User: The target is acetone carboxylase from Actinomycetes, possibly a single domain of it: MNSPDSAAFPGSPAPSDAAPVCSAKGCRAAAVWVLAWNNPKLHTPERRKTWLACDEHREHLSSFLDVRGFLKDVVTLAEWESRPPSA

The starting nanobody is: EVQLVESGGGVVQPGGSLRLSCAASGFAIRYYNLYWYRQAAGIERELIASIMRGGYIYYVDSVKGRFTISRDNSENTMYLQMNSLRAEDTGLYYCAARDLKYIRRLRKYWGQGTLVTVSS

Computed backbone of the complex, before any changes:
Amino acid sequence: MNSPDSAAFPGSPAPSDAAPVCSAKGCRAAAVWVLAWNNPKLHTPERRKTWLACDEHREHLSSFLDVRGFLKDVVTLAEWESRPPSA
Amino acid sequence: EVQLVESGGGVVQPGGSLRLSCAASGFAIRYYNLYWYRQAAGIERELIASIMRGGYIYYVDSVKGRFTISRDNSENTMYLQMNSLRAEDTGLYYCAARDLKYIRRLRKYWGQGTLVTVSS
């Protein structure tokens, strides 16, 4: 359903007053990982889209992106949130 | 020590075939996702085929039906059979491996590349 090949990408963070939630369909666990990805058919090479993952779903969501070469980085949520904005 | 070594590149006429090999040492390929990338002069390395450790295979559209990725776990070697080669297939071909199960193995390991030239 949530194919990176399509124009649609679910995975927006939870509302600002709630902890970020894993992007896996039906999962409500707290996110601890950010999966940074890029679809070359849809994005410039510099663009980074994100999915969020709990420990349980990190490997599954990573594999989904990785099979098509979309997965660019896997970092903790804490590390992601400490990054400066792109210049 | 982890190594990937590609071989089998060469010069071939359009319509020809080549078989690339990627021999791994220092790890068992059975437990890894494996990839072939290619890089034409002056552009970024692009994924062309992948085989997941569970056996799922993916090809980009430009090679689908012409290239076949495979692996032989007993020889610890991955292959790319390239048929119906075209001038645009010219480039440096790299194999890569990654294990997504463990955090410390998330980066890809890369070979040094083997050159494929398709010209008349």

Model: Every structure and change in binding discussed here is a computed prediction, not a laboratory measurement.

User: Numbering sequentially along each chain, the first nanobody variant has Y to P at position 58, R to K at 98 and L to V at 106. Y58 lies against target V67 and R68, R98 forms a salt bridge with target D66, and L106 touches target V74. Verdict?

Model: Detrimental, by prediction, so the start remains the running best. No reliable bound arrangement emerges. Losing the aromatic ring and shortening two contacting side chains may all contribute.

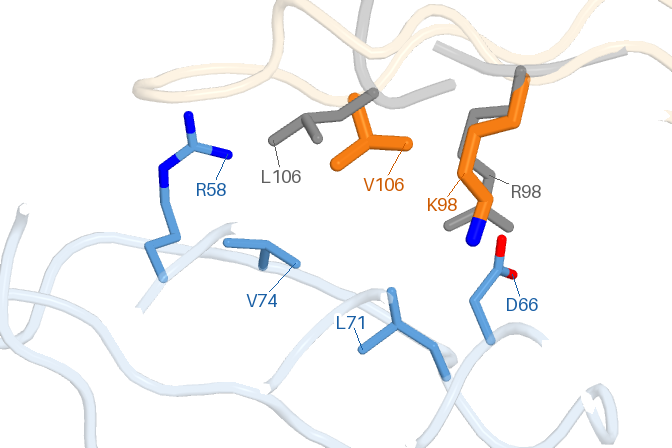
R to K at 98 and L to V at 106, overlaid on the earlier pose near target D66 and V74, with old side chains gray, new ones orange and target residues blue. In every panel, a dashed line is a polar contact in that particular model; the discussion ignores those that don't recur across predictions.

User: Take N to E at 33, Y to N at 35 and R to G at 53. Y35 hydrogen-bonds to target D66, while N33 and R53 graze target D66 and E59 respectively. With only these differences, would binding remain the same?

Model: No, it is predicted to decrease, and the new contacts are uncertain. Asparagine may be too short to replace Y35, and a more negative binder probably suits these acidic residues poorly.

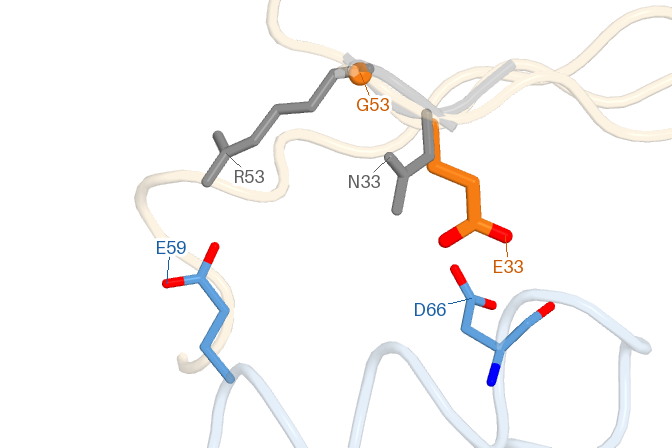
R to G at 53 and N to E at 33, overlaid near target E59 and D66.

User: Suppose the running best acquires K to D at 101, Y to D at 102 and L to Q at 106, all in CDR3. K101 contacts target R58 and E59, Y102 skims target R58, and L106 meets target V74. Which way would binding move?

Model: Downward, most likely, with no dependable placement predicted. Aspartate could repel target E59, and glutamine is a polar partner for a valine.

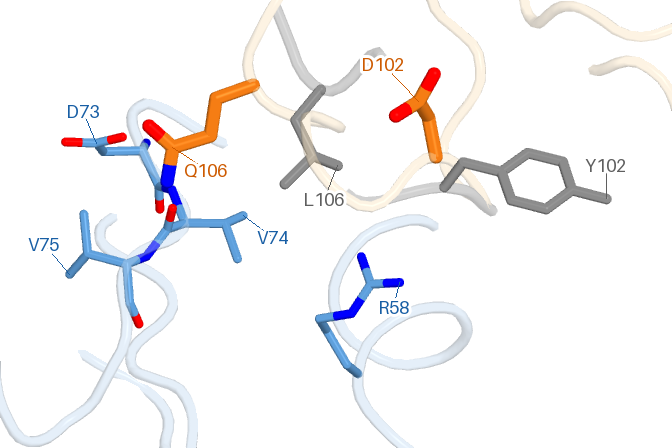
L to Q at 106 and Y to D at 102, overlaid near target R58 and V74.

User: Verdict on I to T at 57, D to N at 99 and Y to S at 102? I57 and D99 have no lasting target contact, and Y102 brushes target R58.

Model: Neutral in the prediction, and the substitutions are not kept. S102 still brushes target R58, while T57 and N99 gain no steady partner, suggesting these side chains contribute little.

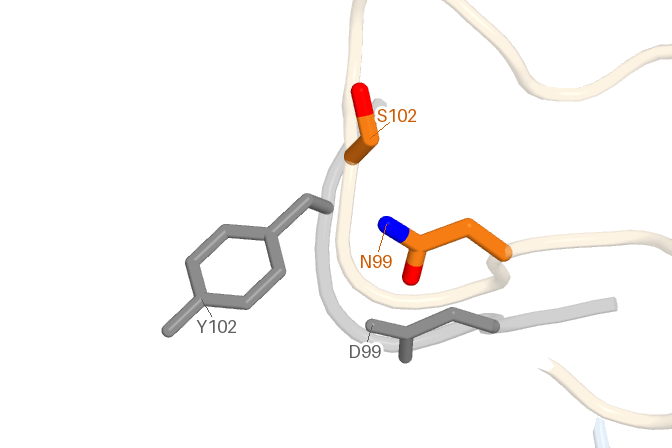
Y to S at 102 and D to N at 99, with no target residue close enough to draw.

User: Consider R to Y at 98, Y to K at 102 and L to I at 106. R98 pairs with target D66, Y102 grazes target R58, and L106 rests on target V74. Would binding hold steady?

Model: No, predicted binding falls. The pose is unresolved, but tyrosine cannot supply the salt bridge, which is a plausible cost.

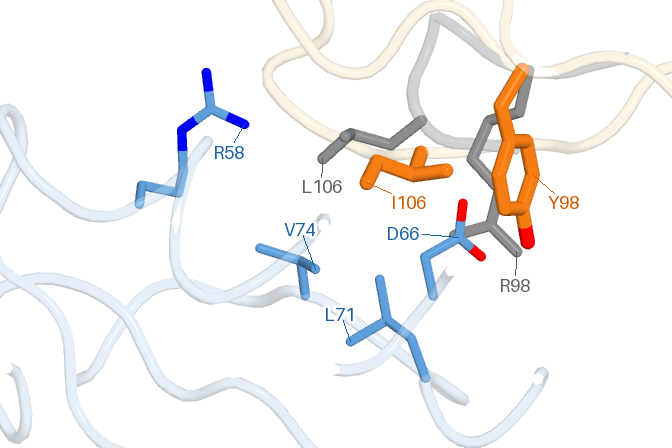
L to I at 106 and R to Y at 98, overlaid near target D66 and V74.

User: Imagine S to I at 50, Y to R at 58 and I to L at 103. S50 hydrogen-bonds to the target's V67 backbone, Y58 covers target V67 and R68, and I103 touches target W33. Where would binding go?

Model: Downward, the prediction says, without a trustworthy pose. Isoleucine lacks serine's hydroxyl, and arginine might repel target R68, though no single substitution can be blamed.

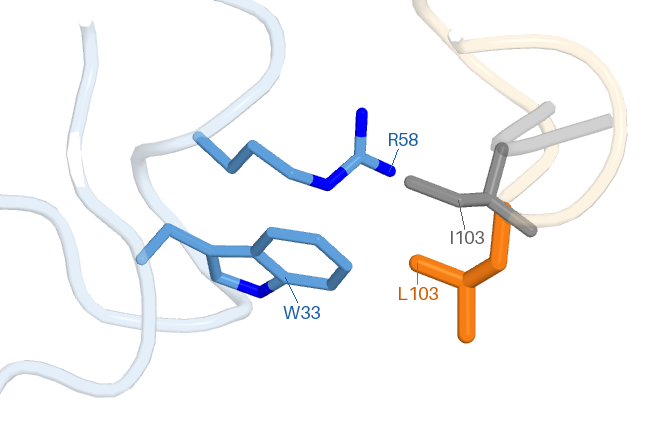
I to L at 103, beside target W33 and R58.

User: What is the verdict on Y to H at 35, M to Y at 52 and I to Y at 103? The original residues contact target D66, V67 and W33, respectively.

Model: Detrimental, as modelled, with no clear new contacts. Histidine may not reach target D66, and two bulky tyrosines could crowd the interface.

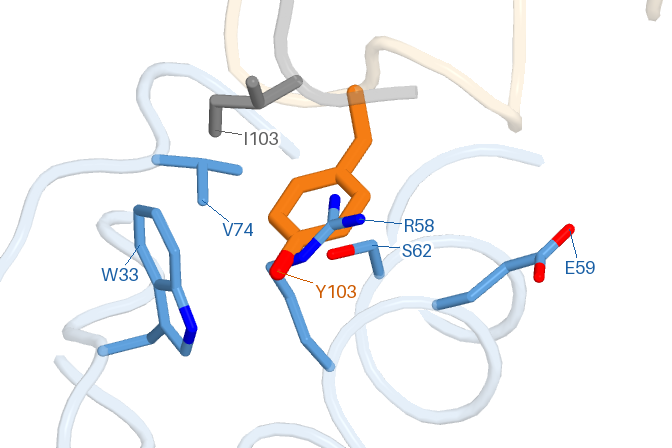
I to Y at 103, overlaid near target W33, R58 and V74.

User: Take R to H at 53, R to S at 98 and L to H at 106. R53 skims target E59, R98 pairs with target D66, and L106 meets target V74. Would binding stay the same?

Model: No, it is expected to weaken, and the binder's placement is uncertain. Removing two arginines probably reduces attraction to the acidic side of the target helix.

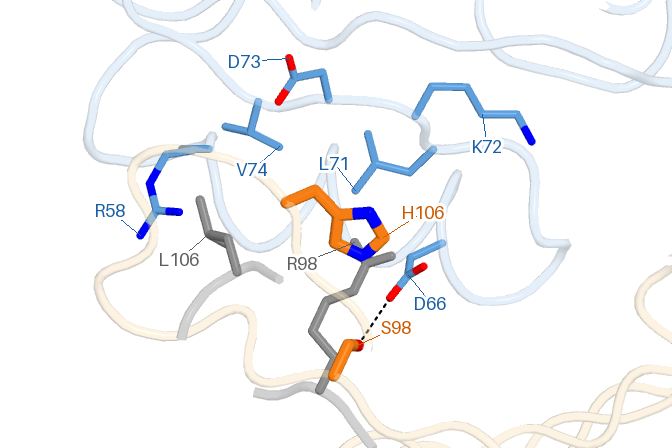
L to H at 106 and R to S at 98, with target D66, L71 and V74.

User: Suppose R to N at 53, Y to V at 58 and L to K at 100. R53 grazes target E59, and Y58 covers target V67 and R68. L100 sits against target S62, S63 and D66, its backbone hydrogen-bonding to target R58. Which direction does binding take?

Model: Probably downward, with no convincing complex predicted. Valine offers less surface than tyrosine, and lysine may bury a charge where leucine fits.

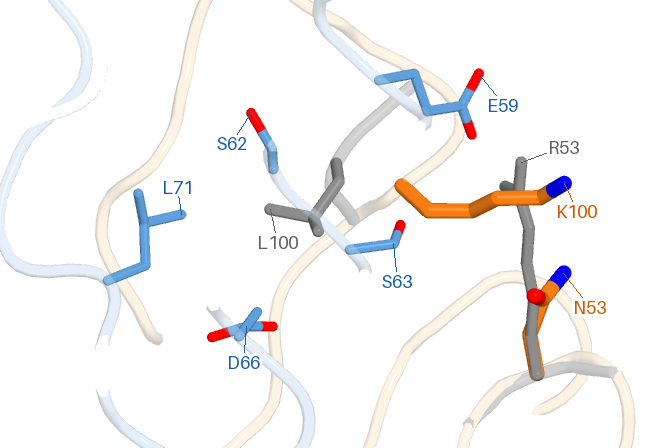
L to K at 100 and R to N at 53, overlaid near target E59, S62 and D66.

User: Verdict on R to W at 53, Y to A at 58 and R to S at 98? R53 brushes target E59, Y58 lies on target V67 and R68, and R98 pairs with target D66.

Model: Predicted to be detrimental. The new contacts cannot be read reliably, but losing both aromatic packing and a salt bridge is a likely explanation.

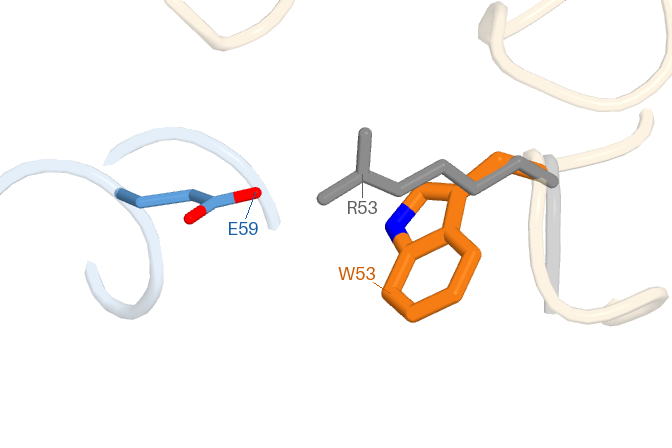
R to W at 53, overlaid near target E59.

User: Consider R to Y at 98, L to K at 100 and K to W at 101. Together, the old residues line the target helix from R58 to D66. Would binding be unchanged?

Model: No, computed binding drops, and no settled pose appears. Altering charge and shape at three contacting positions probably spoils the fit of CDR3.

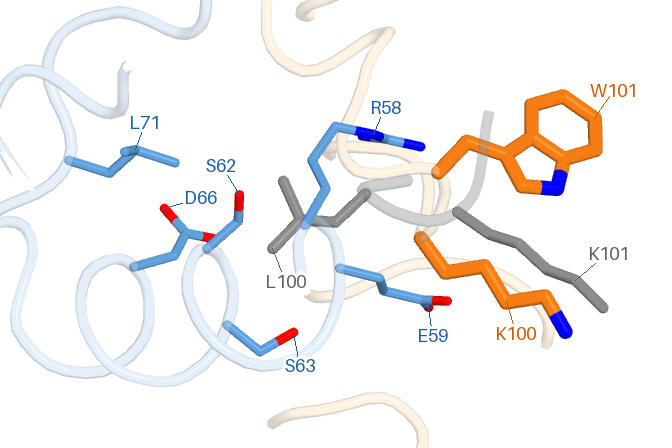
L to K at 100 and K to W at 101, overlaid near target R58, E59 and D66.

User: Imagine M to D at 52, G to N at 54 and K to H at 101. M52 rests on target V67, and G54 has no steady partner. K101 lies against target E59, its backbone hydrogen-bonding to target R58. Which way would binding move?

Model: Upward, by prediction, and this variant becomes the running best. D52 hydrogen-bonds to target S63, H101 keeps lysine's contacts and adds a hydrogen bond to target E59, and N54 stays unengaged.

Elsewhere, binder N33 and Y56 gain hydrogen bonds to target S63 and R68 respectively, S50 settles against target V67, and framework L47 leaves target R68. A richer polar network along the helix may explain the gain, although the substitutions are not separated.

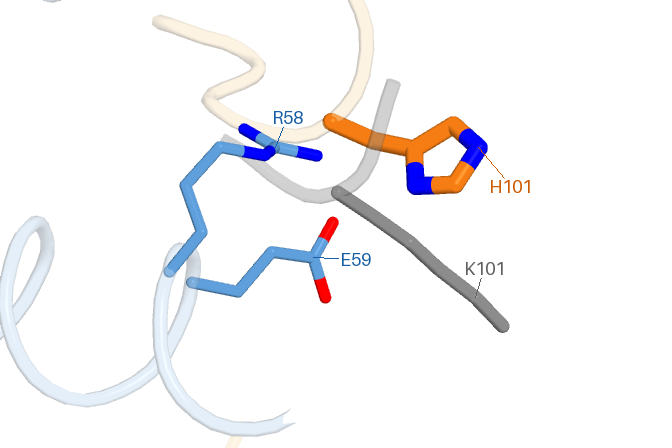
K to H at 101, beside target R58 and E59.

User: On that background, what is the verdict on S to F at 50, Y to E at 58 and I to D at 103? S50 engages target V67, Y58 covers target V67 and R68, and I103 now touches target W33, R58 and V74.

Model: Strongly detrimental in the prediction, with no credible pose. Phenylalanine may not fit serine's space, and carboxylates are poor partners for largely nonpolar surfaces.

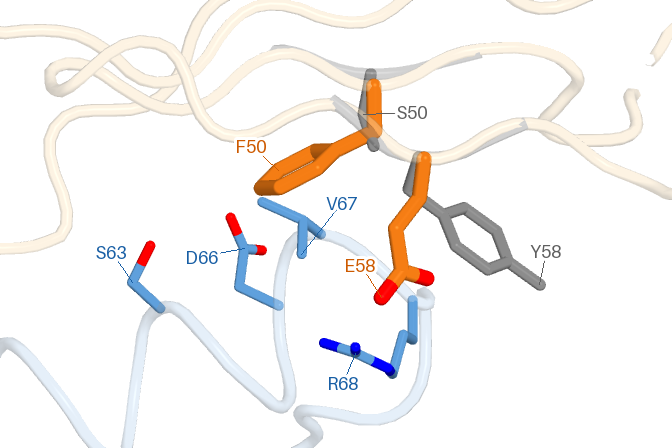
Y to E at 58 and S to F at 50, overlaid near target V67 and R68.

User: Take N to D at 33, Y to D at 58 and L to Y at 100. N33 hydrogen-bonds to target S63 and D66, Y58 covers target V67 and R68, and L100 contacts target R58, S62, S63 and D66. Would binding remain the same?

Model: No, it is predicted to fall sharply, leaving the contacts undefined. D33 could repel target D66, D58 lacks the ring, and Y100 may be too bulky.

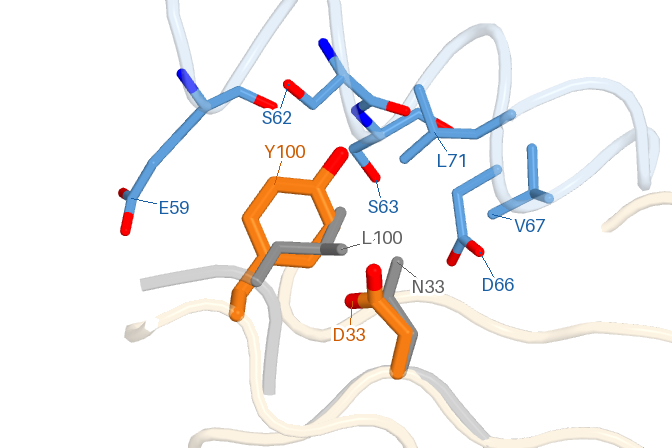
L to Y at 100 and N to D at 33, overlaid near target S63 and D66.

User: Suppose the running best acquires A to T at 28, I to L at 103 and R to N at 105. I103 touches target W33, R58 and V74, while the others have no lasting target contact. Where would binding go?

Model: Sharply upward, as modelled, and all three substitutions carry forward. L103 touches target W33 and R58 but no longer V74, and T28 and N105 have no steady partners. Binder L100 trades target S63 for L71, and D52 loses its hydrogen bond to target S63.

These contacts do not explain so large a gain, though CDR3 may sit more comfortably. Leucine at 103 also appears in an earlier variant predicted to bind worse, so it guarantees nothing.

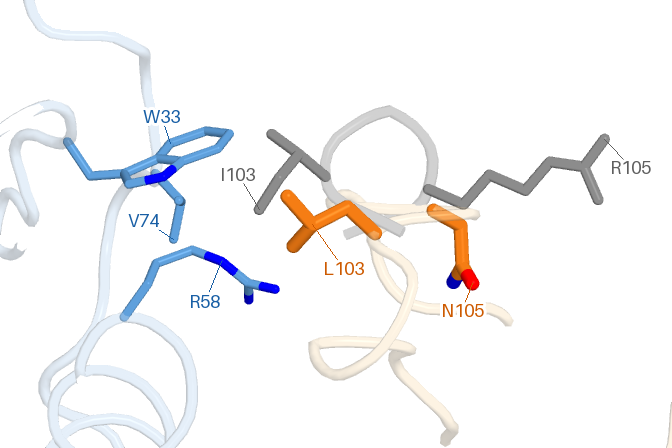
I to L at 103 and R to N at 105, with target W33, R58 and V74.

User: Verdict on N to Y at 33, D to L at 52 and L to G at 100? N33 hydrogen-bonds to target S63 and D66, D52 grazes target S63 and V67, and L100's side chain meets target S62, D66 and L71.

Model: Heavily detrimental, by prediction, with no reliable placement. Glycine probably leaves a cavity and loosens the loop, while tyrosine may disrupt asparagine's hydrogen bonds.

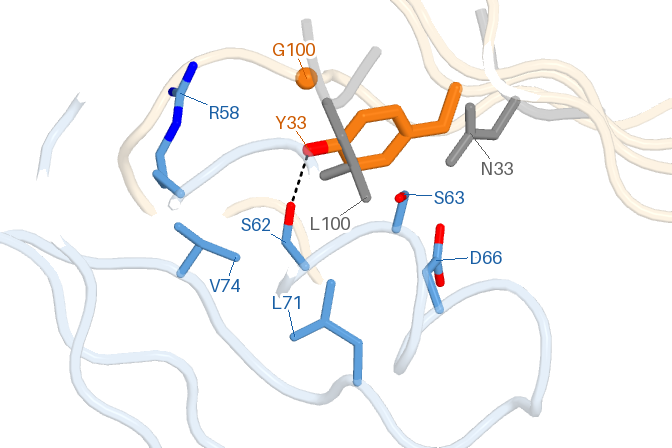
L to G at 100 and N to Y at 33, overlaid near target S62, D66 and L71.

User: Consider Y to R at 35, R to Y at 53 and L to K at 106. Y35 hydrogen-bonds to target D66, R53 now forms a salt bridge with target E59, and L106 touches target V74. Would binding hold?

Model: No, a large decrease is predicted, and the pose is uncertain. Tyrosine cannot keep the salt bridge, and lysine brings charge toward a valine. Any attraction between R35 and target D66 apparently fails to compensate.

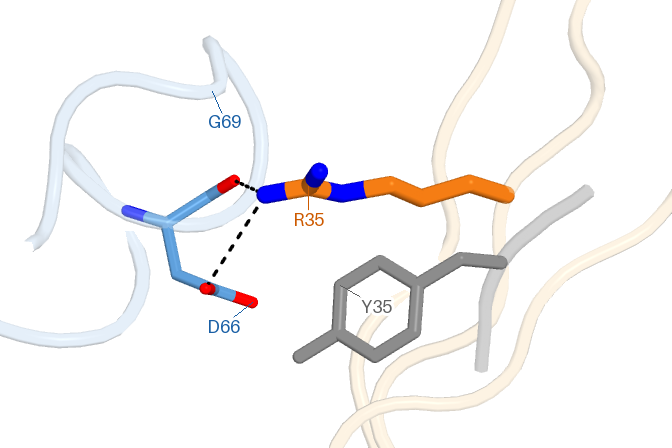
Y to R at 35, overlaid near target D66 and G69.

User: Which design is best overall, and what does this target want?

Model: The best carries T28, D52, N54, H101, L103 and N105, and is predicted to bind far better than the start: EVQLVESGGGVVQPGGSLRLSCAASGFTIRYYNLYWYRQAAGIERELIASIDRNGYIYYVDSVKGRFTISRDNSENTMYLQMNSLRAEDTGLYYCAARDLHYLRNLRKYWGQGTLVTVSS

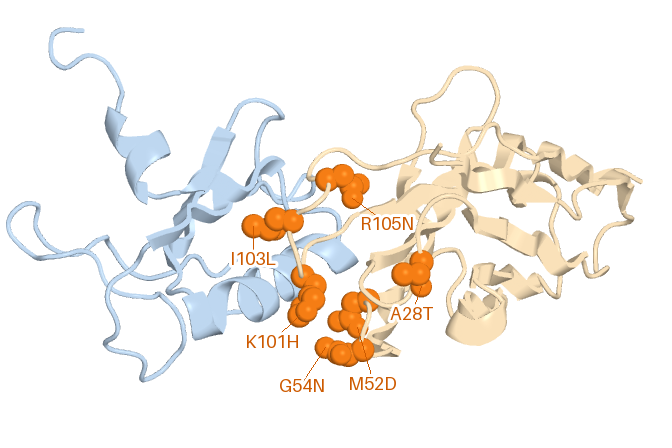
The final complex, with the target pale blue, the binder pale orange and substituted side chains as orange spheres.

The predictions favor polar partners along the target helix. Target D66 takes a positive charge from binder R98 and hydrogen bonds from Y35 and N33, while target E59 pairs with binder R53 and H101. The binder backbone at 100 and 101 holds target R58.

Around these, they favor a small hydroxyl at binder position 50, tyrosines at 56 and 58 over target V67 and R68, and leucines at 100, 103 and 106 against target L71, W33 and V74 respectively.

They disfavor replacing binder R98, Y35 or Y58, adding bulk at 50, placing an acid at 33, or putting charge at the leucine positions. Because every variant combines substitutions, each of these preferences is an inference.